Designing a minibinder for a CAP-Gly linker protein

The target is CAP-Gly domain-containing linker protein 4-like from the fish Sinocyclocheilus rhinocerous, possibly just one domain of it.

Target sequence: MLINTRTIHNFFRICKNLIGCGVNDRDGLTDMTLLHYCCKAGAPGIGDAESAASFARQLLSLGAEPSLRSRWTNMNALHYAAYFDVPPLIRVVLQASQPGEVDATCSDFDFGTALHIAASNLCTSAVKCLLELGANPAFRVCDFLYGY

The starting binder, 72 residues with two helices: DIEEILAKMENVRKQLKEVRKELKKAIKELKKSGDSEELRKKILELRERKRRLAIELAHLEFEMLYERAKSQ

Modelled complex:
Amino acid sequence: MLINTRTIHNFFRICKNLIGCGVNDRDGLTDMTLLHYCCKAGAPGIGDAESAASFARQLLSLGAEPSLRSRWTNMNALHYAAYFDVPPLIRVVLQASQPGEVDATCSDFDFGTALHIAASNLCTSAVKCLLELGANPAFRVCDFLYGY
Amino acid sequence: DIEEILAKMENVRKQLKEVRKELKKAIKELKKSGDSEELRKKILELRERKRRLAIELAHLEFEMLYERAKSQ
């Protein structure tokens, strides 16, 4: 299923029916929030980055918490946006995040920040975006193999 | 079918765990034993496979969400 302007409203309706009406309610299967699903929906091969970013902006204005983590990957919204190389989502999520959240770590990546995730996944656009938005480049020394 | 999608999701999650383990090992070997063309190529292949599996899992999670909505 591809997520774009036409299908994103149906996607949102489906999520509310399954997860609940609260903007931070969790899917019982994945522990993902609407914001998590929106970040994955912006990925290349899945959906449209700008449509997903617009929807994420709406969720955040309604009080969506970008720091909540999913069940299997233990990723927050920023980690998903970095993992899938979606700069528009990175910008939207960070604008709504506390300053320290840019460097929040994901245990699944052995202390990896969103920058480490993007760099290890060779997501040059996401790396540039994260650095412009204040991500700490010092993490790049640990397990980072490629320069940007 | 919900059960079919769940089985596919479990298979993809298993493959992702395996690729992550192989990638972590290859990166450690590269750091320990020195840079080689073979290791760099293997790491790139593993990273691409990891990305494809993650996208497949995302598609399946959305399929599962949609199928669960239809059963309501």

The target's site combines helices and loops, with nonpolar residues such as F11, L29, I46 and F84, polar ones such as S120 and N121, and charged ones such as D27 and K40. All structures and effects here come from computation, with nothing measured in an experiment. The starting binder cannot be placed reliably on the target. Each trial mutates the running best and is compared with it.

1. What does R13->S do in the binder's first helix? Predicted affinity is essentially unchanged, and the starting design remains the running best. A long, charged side chain becomes small and polar, but neither version docks convincingly, so there are no contacts to interpret.

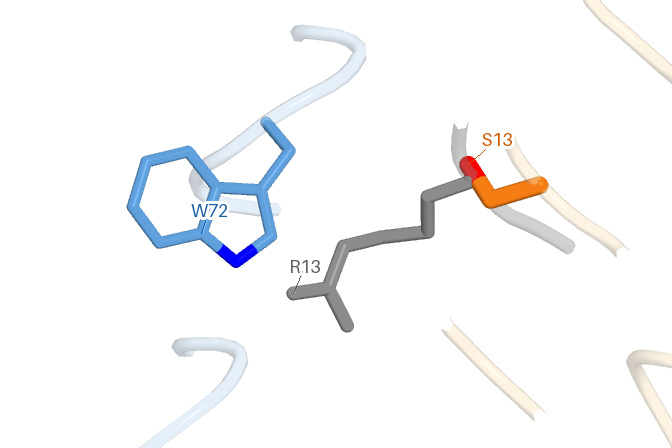
R13->S near target W72, with the old side chain in gray, the new one in orange and target residues in blue. Dashes in these pictures mark polar contacts in a single prediction; the text follows the consensus of the predictions, so the two can differ.

2. How does the binder fare with L6->R + K24->Q + L65->S? Predicted affinity is lower, and the set is dropped. Both leucines give way to polar residues, which could cost hydrophobic packing, but the binding mode remains too uncertain to assign a cause.

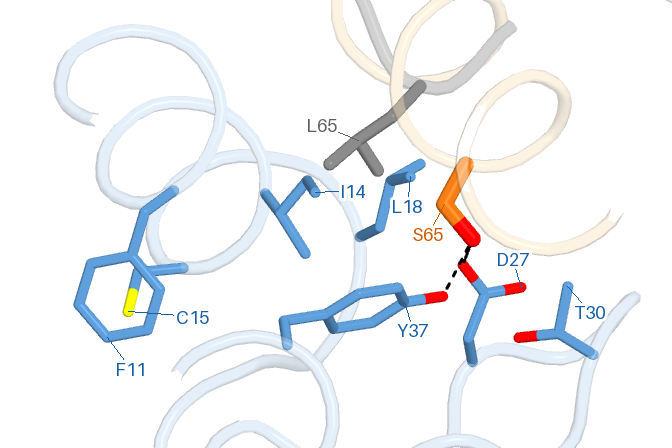
L65->S with target F11, C15, L18 and Y37.

3. Does Q72->H, at the binder's very end, make a difference? Hardly: predicted affinity stays level, and the mutation is not kept. This loop residue has no dependable placement as either glutamine or histidine.

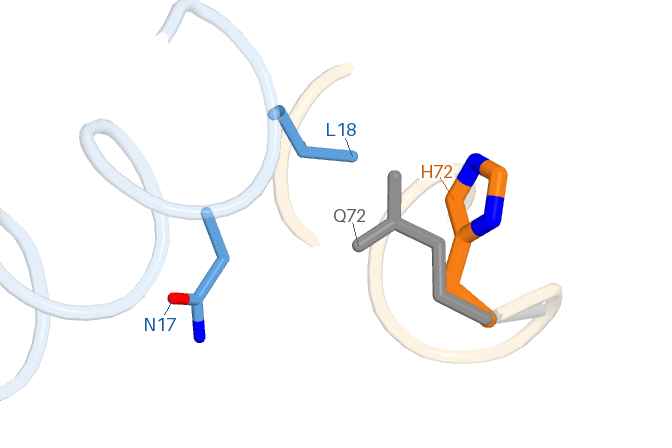
Q72->H beside target N17 and L18.

4. What about M64->Y in the second helix? Predicted affinity is higher, giving a new running best. The complex now has a credible arrangement, with the tyrosine resting against target L29. A broad, rigid ring may cover that leucine better than a flexible methionine can.

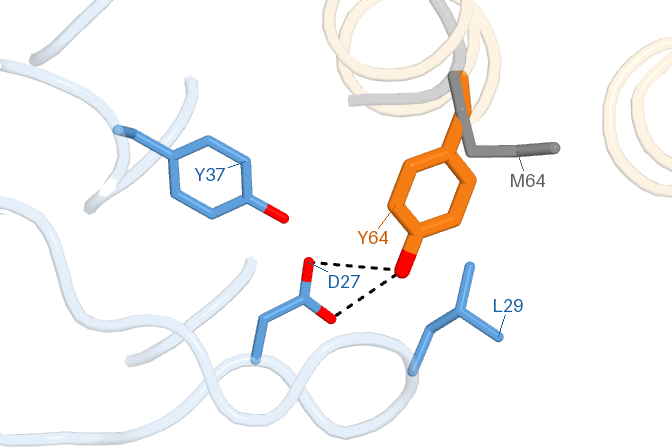
M64->Y with target D27, L29 and Y37.

5. Does it matter if one positive residue replaces another, as in K50->R? Predicted affinity is much higher, and the arginine is carried forward. The lysine hydrogen-bonds to target N121. Arginine keeps that bond, adds bonds to target S120, including its backbone, and lies against target F109. Its flat guanidinium group, rich in hydrogen-bond donors, seems well suited to polar groups beside an aromatic ring.

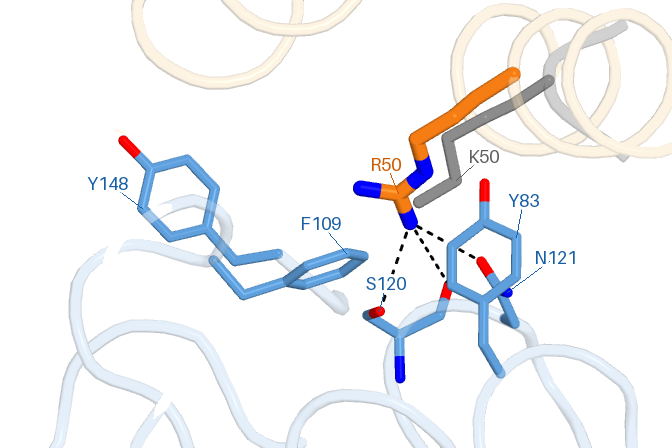
K50->R among target Y83, F109, S120 and N121.

6. What follows from H59->E + L65->V? Predicted affinity is lower, so neither is adopted. Histidine bonds to the backbone of target G45 and leans on target I46, whereas glutamate only grazes them. The shorter valine keeps target F11 and Y37 but loses C15. Binder Y66 gains contact with target F11 and I14, evidently without making up the difference. Either mutation could be responsible.

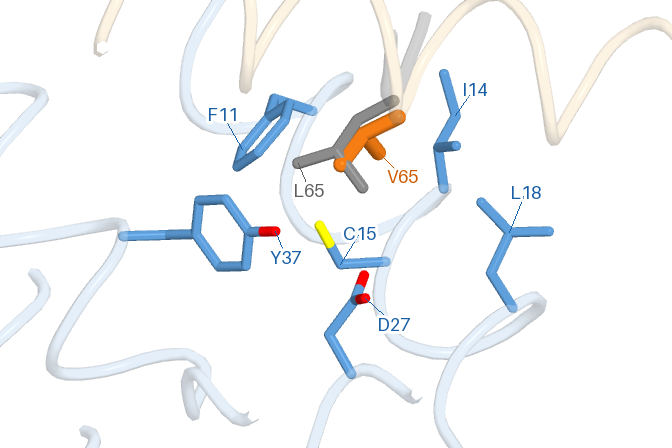
L65->V with target F11, I14, C15 and Y37.

7. What happens with R51->K in the second helix? Predicted affinity holds steady, and the running best stands. Arginine only brushes target N121 and C123, while lysine settles against N121 and bonds to its backbone. Elsewhere, binder R20 gains a bond to the backbone of target D108, and binder L65 loses target F11. The gains and the loss may offset each other.

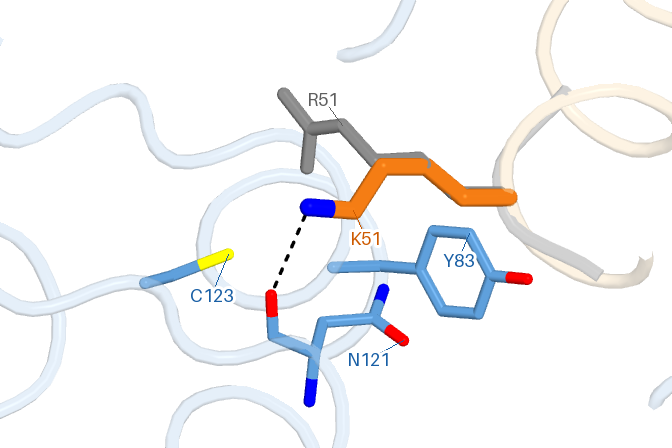
R51->K near target Y83, N121 and C123.

8. And the combination R51->K + H59->E + L65->V? It gives lower predicted affinity and is set aside. This time the lysine scarcely reaches target N121, and the glutamate again lacks the bond to target G45. Valine retains target F11, C15 and Y37, so losing C15 cannot by itself explain why both sets containing H59->E + L65->V fall behind.

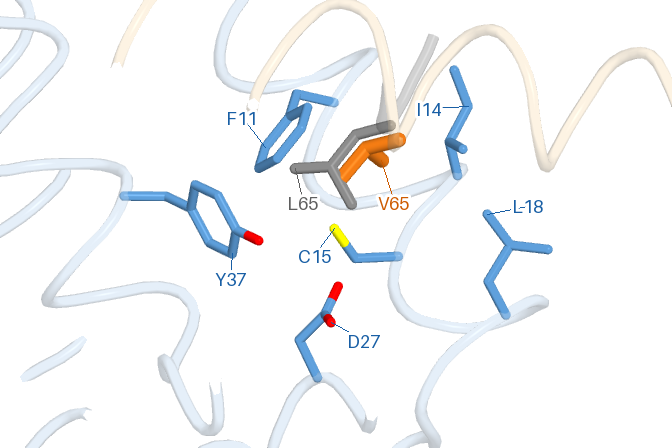
L65->V surrounded by target F11, C15, L18 and Y37.

9. Where does R13->K + K24->V + Y64->E leave the design? Predicted affinity is far lower, and the set is discarded. Beforehand, R13 lies against target W72, K24 skims target D110, and Y64 covers target L29. Afterwards, the binder has no trustworthy placement. Given trial 4, replacing the ring with a charge beside that leucine is a plausible cause, though it is not tested alone.

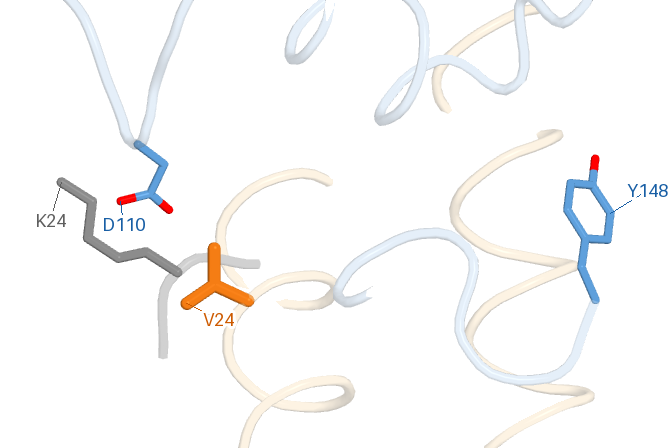
K24->V near target D110 and Y148.

10. What comes of R47->I + F62->I + L65->V? The running best stays, because predicted affinity is lower. Position 47 trades backbone bonds to target S120 and G147 for packing against target N121 and L122. F62 nestles among target I3, F11, Y37, K40, A41 and I46; isoleucine keeps I3 and F11 and adds L2, but loses the rest. Valine holds the contacts of L65 and adds target L18. The smaller side chain at 62 may leave its pocket underfilled.

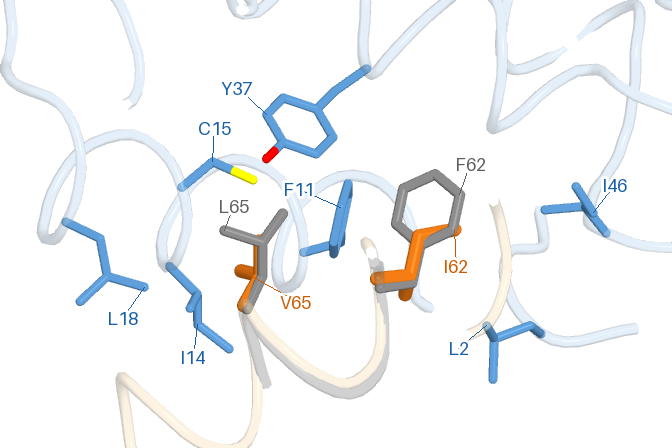
F62->I + L65->V with target L2, F11, C15, Y37 and I46.

11. How does I43->K + R47->I turn out? Predicted affinity is higher, and both mutations join the running best. I43 has no lasting target contact, while lysine just reaches target F144 and G147. I47 again exchanges the arginine's backbone bonds for contact with target N121 and L122, a leucine that suits a nonpolar neighbor. Binder R51 also settles against target N121, although R50 loses one bond to target S120. Neither mutation can take sole credit, but the result casts suspicion for trial 10 on positions 62 and 65.

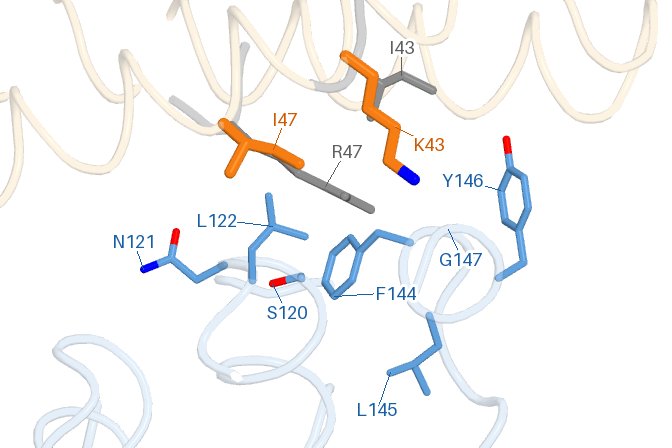
I43->K + R47->I near target S120, N121, L122, F144 and G147.

12. What is the effect of E29->A + A54->G + H59->E? All three are carried forward, since predicted affinity is higher. Binder position 29 makes no lasting target contact either way. Glycine loosens the alanine's contact with target Y83 and F84, and glutamate again gives up the bond to target G45. Meanwhile, the backbone of binder R50 bonds to target Y83 and binder A58 meets target K40, though binder K24 loses a salt bridge to target D110. Removing a methyl group at 54 may let the helix sit closer, but no variant isolates this. H59->E is tolerated here, which makes L65->V the likelier culprit in trials 6 and 8.

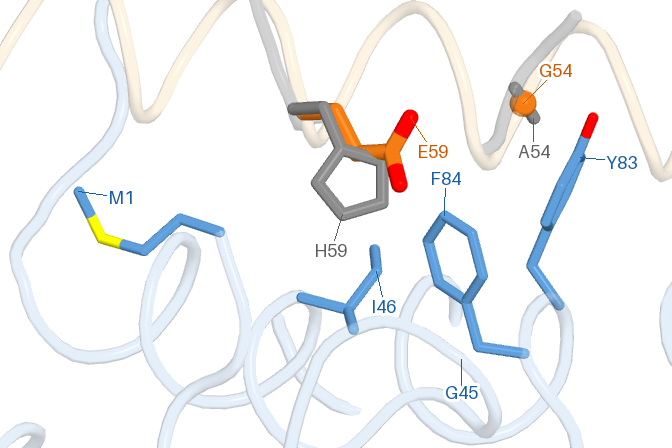
A54->G + H59->E with target G45, I46, Y83 and F84.

13. What does the first helix make of L6->V + R13->S? Predicted affinity is much lower, and the pair is rejected. Valine actually engages target L29 more than leucine does, and binder M9, R20 and K24 gain contacts too. Serine, however, hardly reaches target W72, against which the arginine lies. Losing that arginine–tryptophan pairing may be costly. The same mutation makes no difference in trial 1, but there the binder has no settled interface to lose.

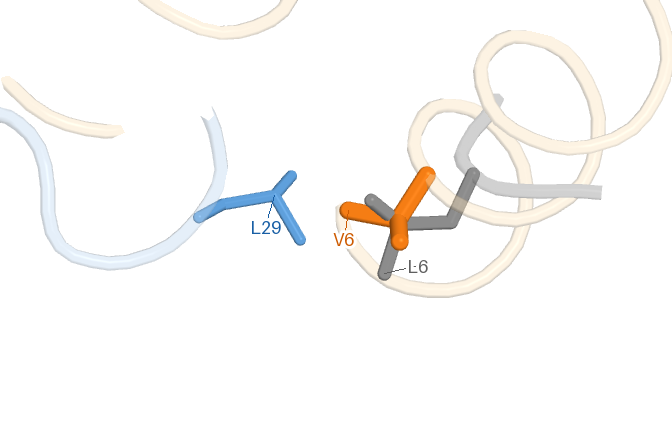
L6->V beside target L29.

14. How about R13->F + I55->L + R68->F? Predicted affinity comes out far lower, leaving the running best in place. F13 still meets target W72, and L55 keeps target I46 and F84. The clearest change is at 68, where arginine lies along target L18 and forms a salt bridge with target D27, while phenylalanine holds neither. Binder F62 also loses target I3, and gains by binder M9, E61 and Y64 do not compensate. The lost salt bridge is a likely contributor, though the other mutations may share the cost.

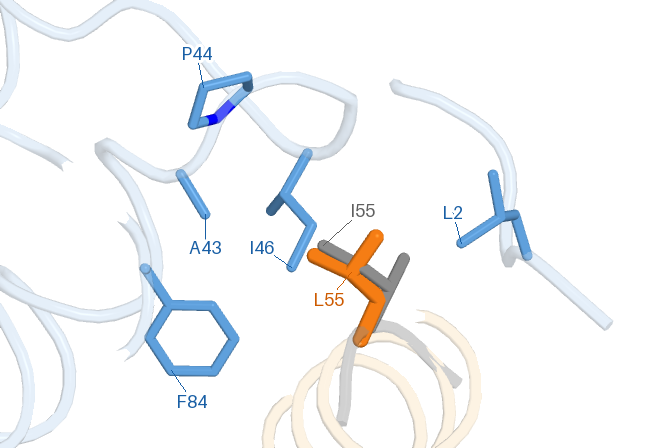
I55->L with target P44, I46 and F84.

15. Does K32->L in the first helix change anything? Predicted affinity is about the same, so the lysine stays. Neither side chain makes sustained contact with the target, which probably explains the indifference. Binder E59 moves against target I46, to no evident benefit.

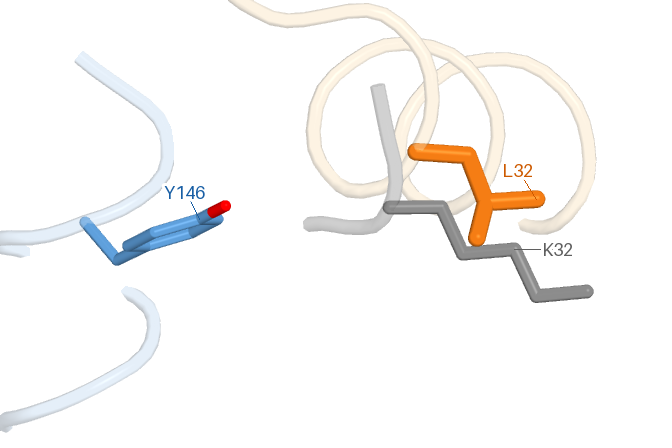
K32->L near target Y146.

16. What is the result of R50->A? Predicted affinity is much lower, and the arginine is retained. R50 lies against target F109, bonds to target N121 and the backbone of S120, and uses its own backbone to bond to target Y83. Alanine keeps only a faint touch on Y83. New contacts from binder R20, K24 and I27 do not repair the loss. With trial 5, this suggests that both the reach and the guanidinium group of arginine matter.

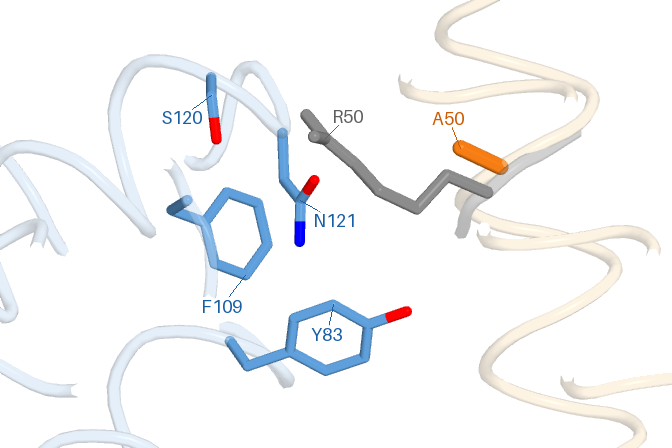
R50->A with target Y83, F109, S120 and N121.

The best design overall comes from trial 12 and carries E29->A + I43->K + R47->I + K50->R + A54->G + H59->E + M64->Y. Its interface is modelled with confidence, and its predicted affinity is far higher than at the start.

Final sequence: DIEEILAKMENVRKQLKEVRKELKKAIKALKKSGDSEELRKKKLELIERRRRLGIELAELEFEYLYERAKSQ

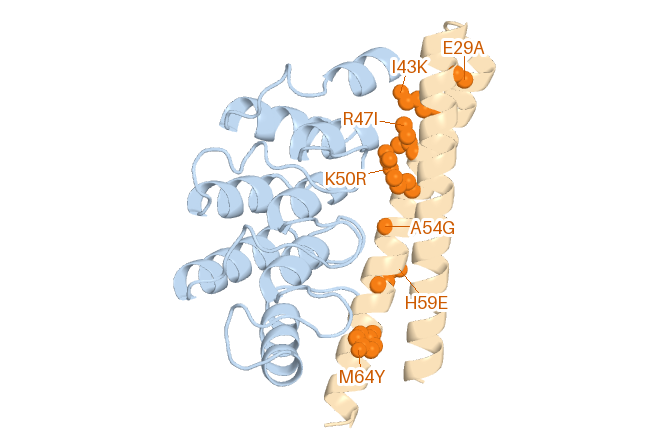
The final complex, with the target in pale blue, the binder in pale orange and side chains that differ from the start as orange spheres.

So what does this target want from a binder? The predictions most clearly favor arginine at binder position 50, reaching target F109, S120 and N121, and tyrosine at 64, covering target L29. Each is supported by mutations made alone.

Evidence from combined mutations favors a large aromatic at 62 in the pocket around target F11, Y37 and I46, and leucine at 65 against target C15 and Y37. It also favors arginine at 13 beside target W72 and at 68 opposite target D27. Isoleucine at 47 near target L122, lysine at 43 and glycine at 54 succeed as parts of sets. In the final model, binder I55 adds nonpolar contact with target I46 and F84, while binder R20, K31 and E61 form salt bridges with target D108, D143 and K40, respectively.

The predictions argue against shortening R50 and, less directly, against shrinking F62 or L65, placing a negative charge at 64, or giving up R13 or R68. They offer little reason to alter a residue such as binder K32, which does not engage the target.